Substitutions in a minibinder against an Actinomycetes zinicin-like metallopeptidase

The surface covered by the binder on this zinicin-like metallopeptidase from Actinomycetes consisted of the end of a strand, a long loop and a neighbouring helix. It combined nonpolar side chains, including valines and a tryptophan, with arginines, acidic residues and backbone groups available for hydrogen bonding. The binder was an 87-residue minibinder that met this surface with its strands and loops.

Target sequence: MFADLVQDSVERLERRLPQLADIDFLVLEVPRLDGPGDGAWNDEAVPLGGTVAAREGRPARVVIYRRPVEIRTKGRDERAALVHEVVVEQVAELLGLNPETVDPRYGED

Starting binder sequence: MKEYKFKEKGFDIIVKANYDVKDKDKILVEIEFDDGVSITIKKEDDSPPQLSTNGNIKKIQVVVGIEDNKLYIIIVYDGKPLQLVIQ

Computed backbone of the complex, before any changes:
Amino acid sequence: MFADLVQDSVERLERRLPQLADIDFLVLEVPRLDGPGDGAWNDEAVPLGGTVAAREGRPARVVIYRRPVEIRTKGRDERAALVHEVVVEQVAELLGLNPETVDPRYGED
Amino acid sequence: MKEYKFKEKGFDIIVKANYDVKDKDKILVEIEFDDGVSITIKKEDDSPPQLSTNGNIKKIQVVVGIEDNKLYIIIVYDGKPLQLVIQ
């Protein structure tokens, strides 16, 4: 299941970043022009993920878009690697960190 | 296949789609722009989607997905984002 790939990535990162437990990680099928989020899809490229900052009564959210990831990957291993890369990038964006701080192996594969 | 017509960002677009909102992994969409460009995207089961086009692949991005019982077709066509919704 695609959602399991996202959960696996989050669990790997939580070992170093326990604050991730306070973030909602969501999977949506596609980005939408009228969709929520600060990772707004109004650019010239289809995004792979997005972030929504925390607001009163709602935790911060990281969104991973399933279909853009799937069309760019040919198999389960490549898909898992891309999912992890996107999760790292979105967590880094949300927290204001470098991706290498979120995951020291970022950029190696 | 059902046929749907859209007018977006100066294009007349014809979409033919075969999908079931209860099966997010089985989608066939054929898109035809009035400039003669066509795009086909096919998703069956866990396999990577198949995409074909007679247009410039470097200037075309297409993804399709079912959310909220609607078929969304998300296109970046020559730098222009388009969203087509079928329900």

All structures and outcomes described here were predicted computationally and, though plausible, were not verified by experiment.

In the starting design, binder residues Val63, Tyr72, Ile74, Val76 and Pro81 lay over the region around target Val30 and Trp41. Binder Gln61, Glu67 and Gln83 formed hydrogen bonds to the target backbone at Val46, Glu29 and Leu33, respectively. Salt bridges joined binder Asp25 to target Arg66 and Arg67, and binder Asp68 to target Arg32. Every substitution was made in the binder, and each design was built from and compared with the baseline, meaning the best design up to that point.

1. Glutamate in place of Asp46, with phenylalanine in place of Gln61, gave a predicted loss. Gln61 had rested against target Ala45 and Val46 and hydrogen-bonded to the Val46 backbone. The phenylalanine reached target Val46 and Ile71, but its ring could not supply that bond. Position 46 of the binder also gave up a marginal contact with target Arg79. The missing hydrogen bond was a plausible cause, although this design did not separate the two substitutions. Neither was kept.

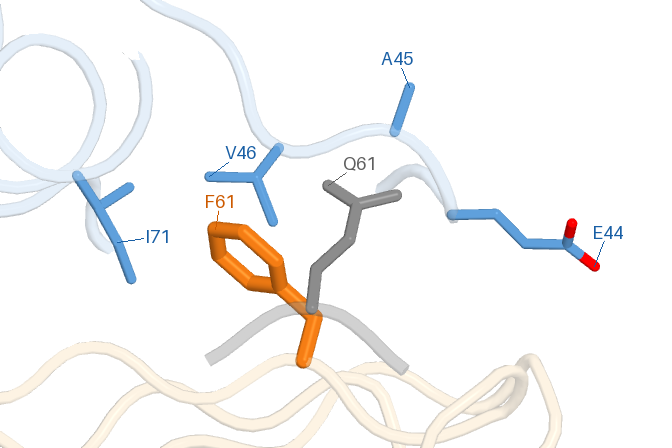
Phenylalanine in place of binder Gln61 near target Glu44, Ala45, Val46 and Ile71, with the old side chain in gray, the new one in orange and target residues in blue. Dashes in these pictures mark polar contacts in a single prediction; only those that persist from model to model count as bonds in the text.

2. With glutamate in place of Asp25 and leucine in place of Ile41, the prediction was essentially unchanged. The longer acidic side chain preserved both salt bridges to target Arg66 and Arg67, suggesting that this pairing tolerated an extra methylene group. Ile41 had only grazed target Ile71, and the leucine made no lasting contact. The starting design remained the baseline.

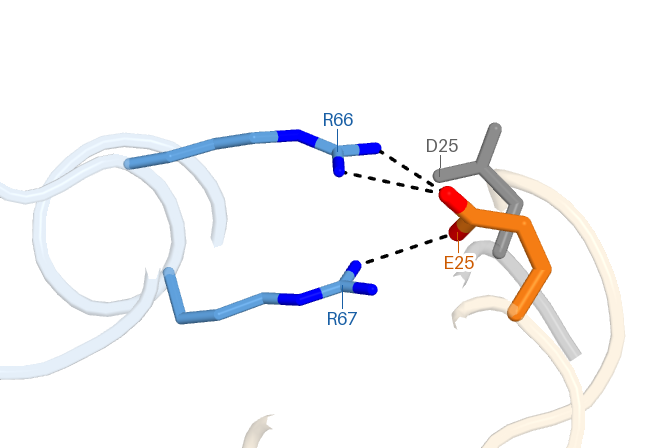
Glutamate in place of binder Asp25, shown with target Arg66 and Arg67.

3. Glutamate in place of Asp46, this time with methionine in place of Leu82, produced neither a predicted gain nor a loss. Before and after, these binder positions only brushed target Arg79 and Leu33, respectively. The tolerance of glutamate here pointed to the phenylalanine as the likelier source of the loss in design 1. The baseline was left as it was.

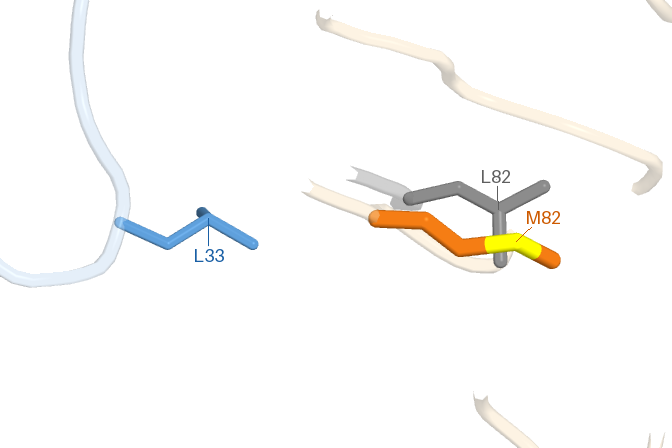
Methionine in place of binder Leu82, beside target Leu33.

4. Methionine in place of both Ile27 and Gln83 led to a large predicted loss. The binder could no longer be placed reliably on the target, so no new contacts could be assigned. In the baseline, Gln83 lay on the last strand against target Arg32 and Leu33 and hydrogen-bonded to the Leu33 backbone, whereas Ile27 scarcely reached target Arg67. Removing the glutamine amide may have released an anchor, but a contribution from position 27 could not be excluded. Both substitutions were dropped.

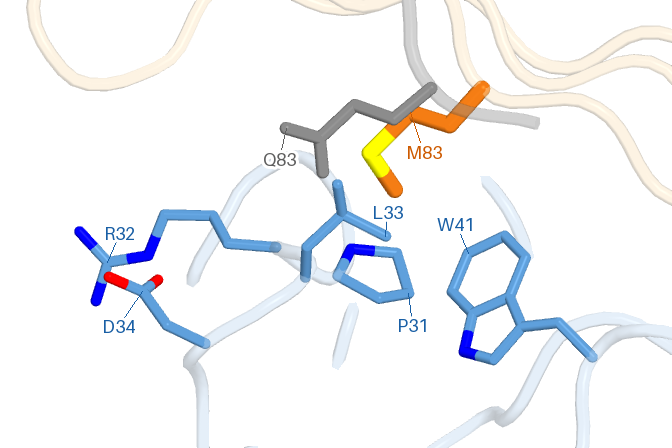
Methionine in place of binder Gln83, with target Pro31, Arg32, Leu33, Asp34 and Trp41.

5. Isoleucine in place of Gly79 and phenylalanine in place of Leu82 together brought a predicted loss. Neither larger side chain added packing: the isoleucine, in a loop, stayed at the fringe of target Glu44, and the phenylalanine lost a faint contact with target Leu33. Elsewhere, hydrogen bonds disappeared between binder Gln61 and the target Val46 backbone and between binder Tyr72 and target Arg32, while binder Lys43 came near the like charge of target Arg66. The added bulk or reduced loop flexibility may have shifted the binder. The design was set aside.

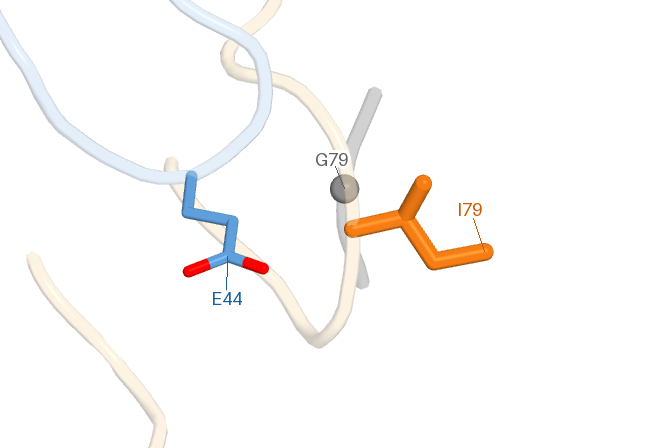
Isoleucine in place of binder Gly79, near target Glu44.

6. Phenylalanine in place of Ile27 yielded a predicted gain. The isoleucine, on the third strand, had made only glancing contact with target Arg67, and the phenylalanine had no persistent partner on the target, so direct contacts did not explain the result. Binder Gln61 acquired a hydrogen bond to the target Glu44 backbone, although binder Asp25 also approached the like-charged target Glu70. An indirect effect through the binder's own packing was possible. This design became the baseline.

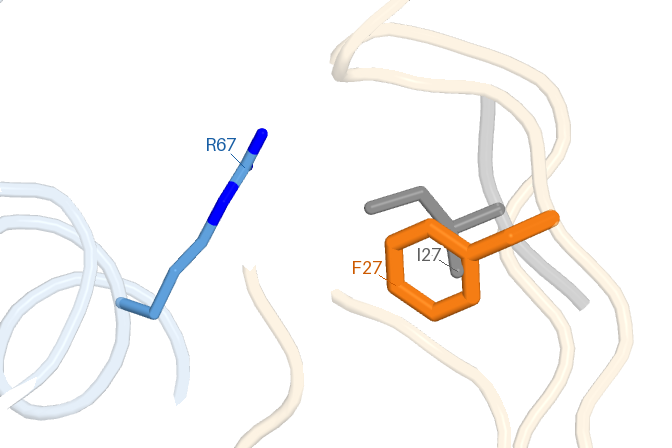
Phenylalanine in place of binder Ile27, shown with target Arg67.

7. Serine in place of Gln61, combined with valine in place of Ile74, left the prediction about level. The serine kept the hydrogen bond to the target Val46 backbone but not the one to Glu44. The valine retained contact with target Val30, Pro31 and Trp41 and added Val46, while binder Val76 gained target Asp43 and Val46. The smaller side chains appeared to exchange one polar contact for closer packing along the loop. They were not adopted at this step.

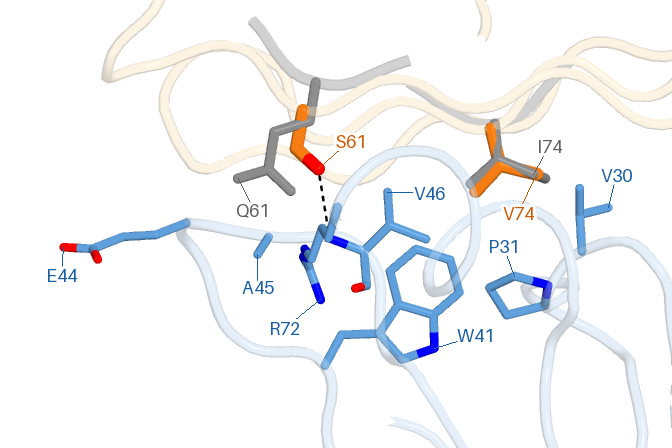
Valine in place of binder Ile74 and serine in place of binder Gln61, with target residues including Val30, Pro31, Trp41, Glu44, Ala45 and Val46.

8. For asparagine in place of Pro48, no appreciable change was predicted. The loop proline had skirted target Glu70, Thr73 and Arg79, and the asparagine formed hydrogen bonds to the backbone of the first two. However, binder Lys43 lost a salt bridge to target Glu70, and binder Gln61 no longer packed against target Val46. These changes may have offset one another, and the proline was retained.

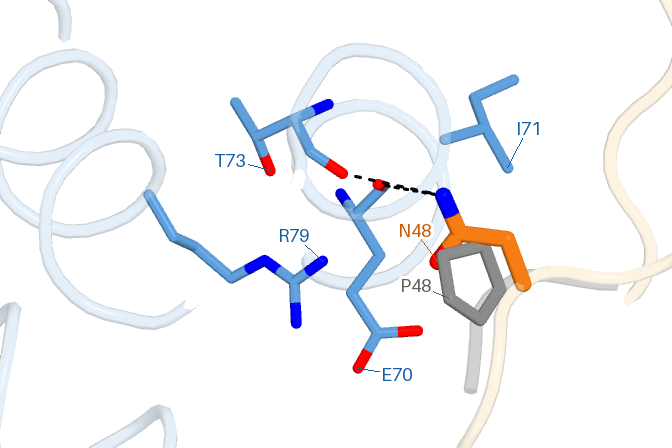
Asparagine in place of binder Pro48, among target Glu70, Ile71, Thr73 and Arg79.

9. Serine in place of Gln61, made alone, was predicted to be neutral. As in design 7, it touched target Ala45 and preserved the hydrogen bond to the Val46 backbone. Binder Ile74 and Val76 both gained contact with target Val46, and binder Gly79 formed a backbone-to-backbone hydrogen bond with target Asp43. A small polar residue thus seemed sufficient here, but offered no advantage by itself. The baseline stood.

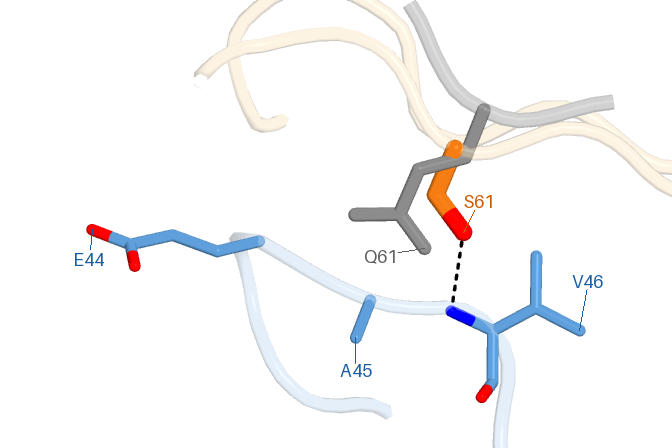
Serine in place of binder Gln61, next to target Glu44, Ala45 and Val46.

10. Leucine in place of Ile75 made little difference to the prediction. Although this strand position lay between two interface residues, neither side chain engaged the target, consistent with the alternating direction of side chains along a strand. Packing between binder Gln61 and target Val46 was lost without evident cost. The substitution was not carried forward.

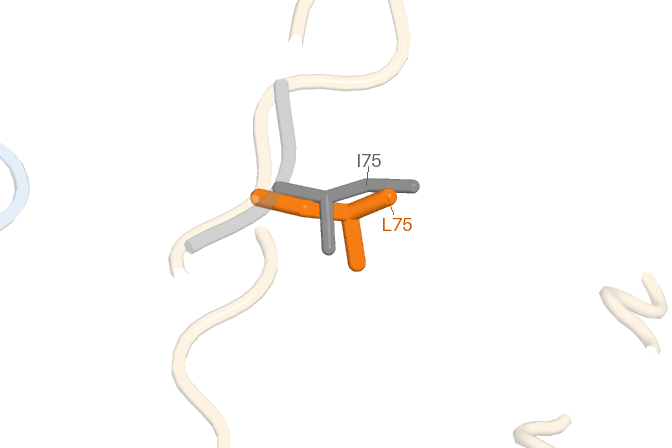
Leucine in place of binder Ile75, with no target residue near enough to be drawn.

11. The design with asparagine in place of Lys9 roughly matched the baseline in the prediction. This loop position had no stable contact with the target in either form, and a new contact between binder Pro81 and target Asn42 brought no clear benefit. The lysine stayed.

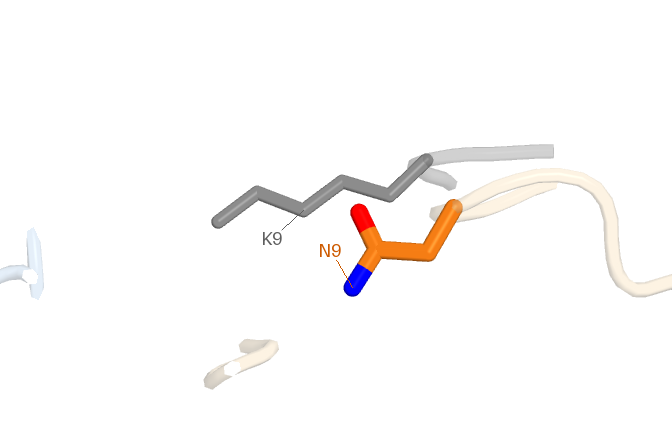
Asparagine in place of binder Lys9, too far from the target for any of its residues to appear.

12. When leucine in place of Pro81 was paired with asparagine in place of Gln83, the predicted loss was large. Gln83 had lain against target Arg32 and Leu33 and hydrogen-bonded to both the Leu33 backbone and Asp34. Asparagine, one methylene shorter, kept only the packing against Leu33. The leucine remained on target Trp41 but traded Leu33 for Asp43. Together with design 4, this suggested that position 83 needed both the amide and the reach of glutamine, though removing the proline could also have mattered. The baseline was kept.

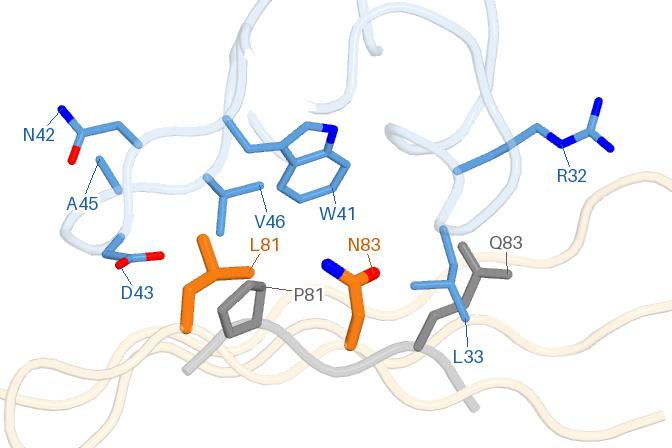
Leucine in place of binder Pro81 and asparagine in place of binder Gln83, with target residues including Arg32, Leu33, Trp41 and Asp43.

13. Serine in place of Gln61, now with alanine in place of Val63, gave a predicted gain. The alanine gave up target Val30 but stayed against Arg67 and Pro68 on the target helix, and the serine again bonded to the target Val46 backbone. New packing joined binder Leu51, Ile74 and Val76 to target Ile71, Val46 and Asp43, respectively. Target Glu70 lost both its unfavorable proximity to binder Asp25 and its salt bridge with binder Lys43. Because serine alone had been neutral, the gain was attributable to alanine, at least alongside serine. Two small side chains on the same strand may have let the sheet settle closer to the target. Both entered the baseline.

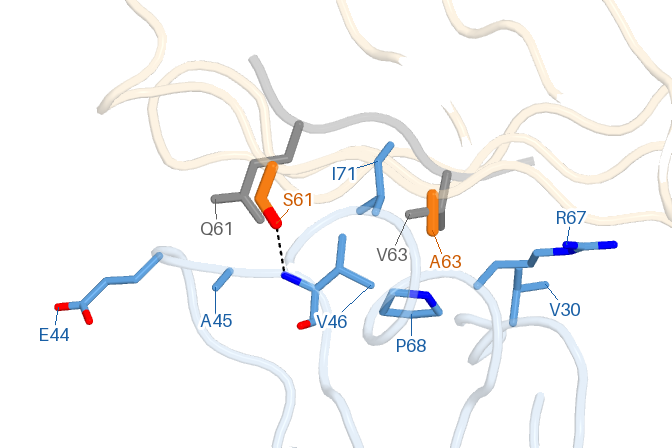
Alanine in place of binder Val63 and serine in place of binder Gln61, with target residues including Val30, Ala45, Val46, Arg67, Pro68 and Ile71.

14. Serine in place of Ile41 and histidine in place of Tyr72 resulted in a predicted loss. The histidine still lay against target Val30 and Arg32 but lacked the tyrosine's hydrogen bond to Arg32. Position 41 lost its slight contact with target Ile71, and binder Ala63 came away from target Arg67. Either the shorter aromatic side chain or a polar residue at a formerly hydrophobic strand position could have been responsible. Neither was retained.

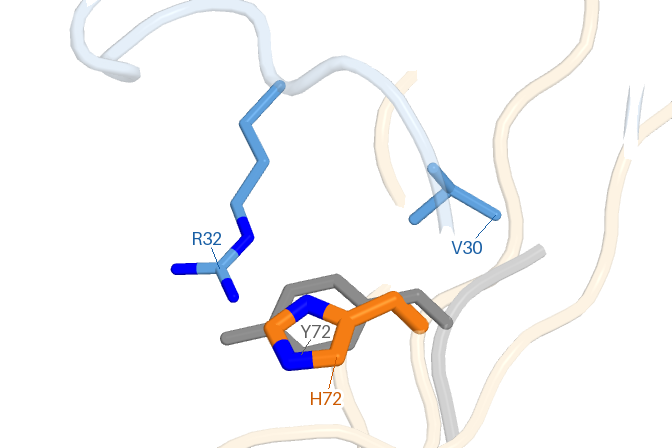
Histidine in place of binder Tyr72, beside target Val30 and Arg32.

15. For tryptophan in place of Pro49 with asparagine in place of Gly79, a loss was predicted. The tryptophan kept the proline's contacts with target Glu70 and Ile71, reached Arg67 and hydrogen-bonded to Glu70. The asparagine met target Asp43 and bonded to its backbone, while binder Lys24 lost contact with target Glu29. These mostly added contacts did not account for the outcome. Replacing proline and glycine may have disturbed the two loops, and the design was not taken further.

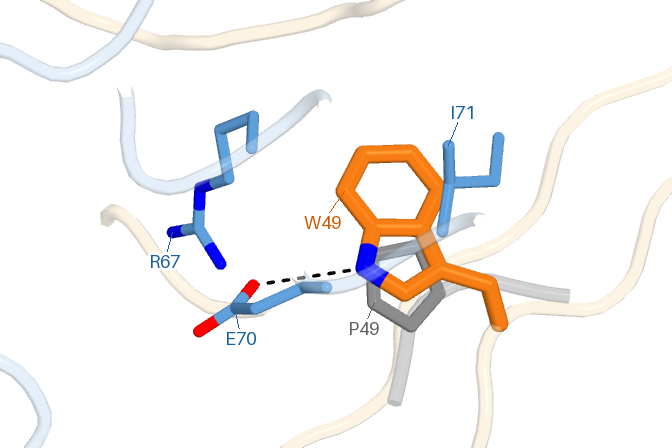
Tryptophan in place of binder Pro49, shown with target Arg67, Glu70 and Ile71.

16. Leucine in place of Asp25 produced a predicted loss. The salt bridges to target Arg66 and Arg67 gave way to a faint contact with Arg67. Target Glu29 also lost its packing with binder Lys24 and its backbone hydrogen bond with binder Glu67. Since glutamate had been tolerated in design 2, negative charge appeared to be what this loop position required. The aspartate was kept.

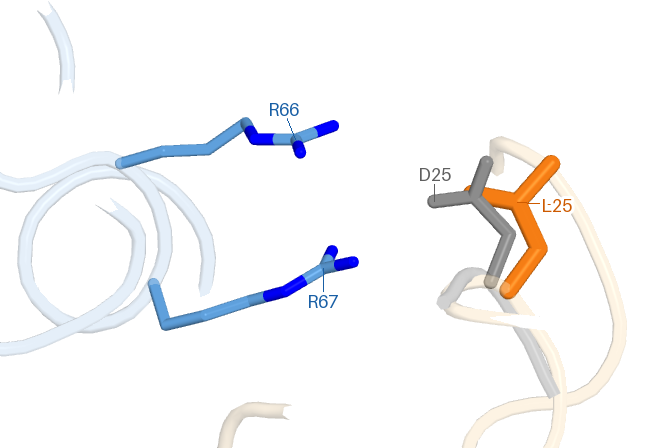
Leucine in place of binder Asp25, near target Arg66 and Arg67.

Design 13 was the best overall and represented a large predicted gain over the starting binder. It carried phenylalanine in place of Ile27, serine in place of Gln61 and alanine in place of Val63, and its interface was modelled with confidence.

Final binder sequence: MKEYKFKEKGFDIIVKANYDVKDKDKFLVEIEFDDGVSITIKKEDDSPPQLSTNGNIKKISVAVGIEDNKLYIIIVYDGKPLQLVIQ

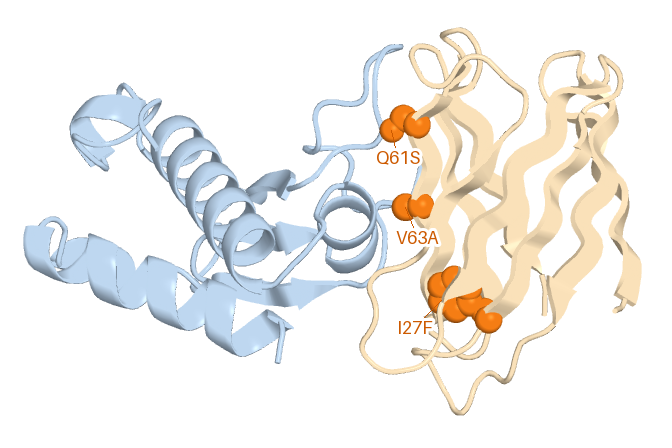
The whole final complex, with the target in pale blue, the binder in pale orange and the side chains that differ from the start as orange spheres.

Overall, the predictions favored a largely nonpolar sheet face bordered by polar anchors. Binder Tyr72, Ile74, Val76 and Pro81 covered the target loop around Val30, Trp41 and Val46, with valine also tolerated at position 74 and the tyrosine adding a hydrogen bond to target Arg32. The favored anchors were an acid at binder position 25 facing target Arg66 and Arg67, a polar side chain at position 61 bonding to the target Val46 backbone, and glutamine at position 83 reaching the target Leu33 backbone. Binder Glu67 and Asp68 also made polar contacts but were never varied. Against the target helix, alanine was preferred at binder position 63 alongside Ser61, and phenylalanine at position 27 seemed to help indirectly. The predictions disfavored a hydrophobic residue at position 25 and, on the evidence of paired substitutions only, an aromatic ring at 61, histidine at 72, and replacement of Gln83, Gly79, Pro49 or Pro81. They favored preserved anchors and a close fit over bulk that merely added contacts.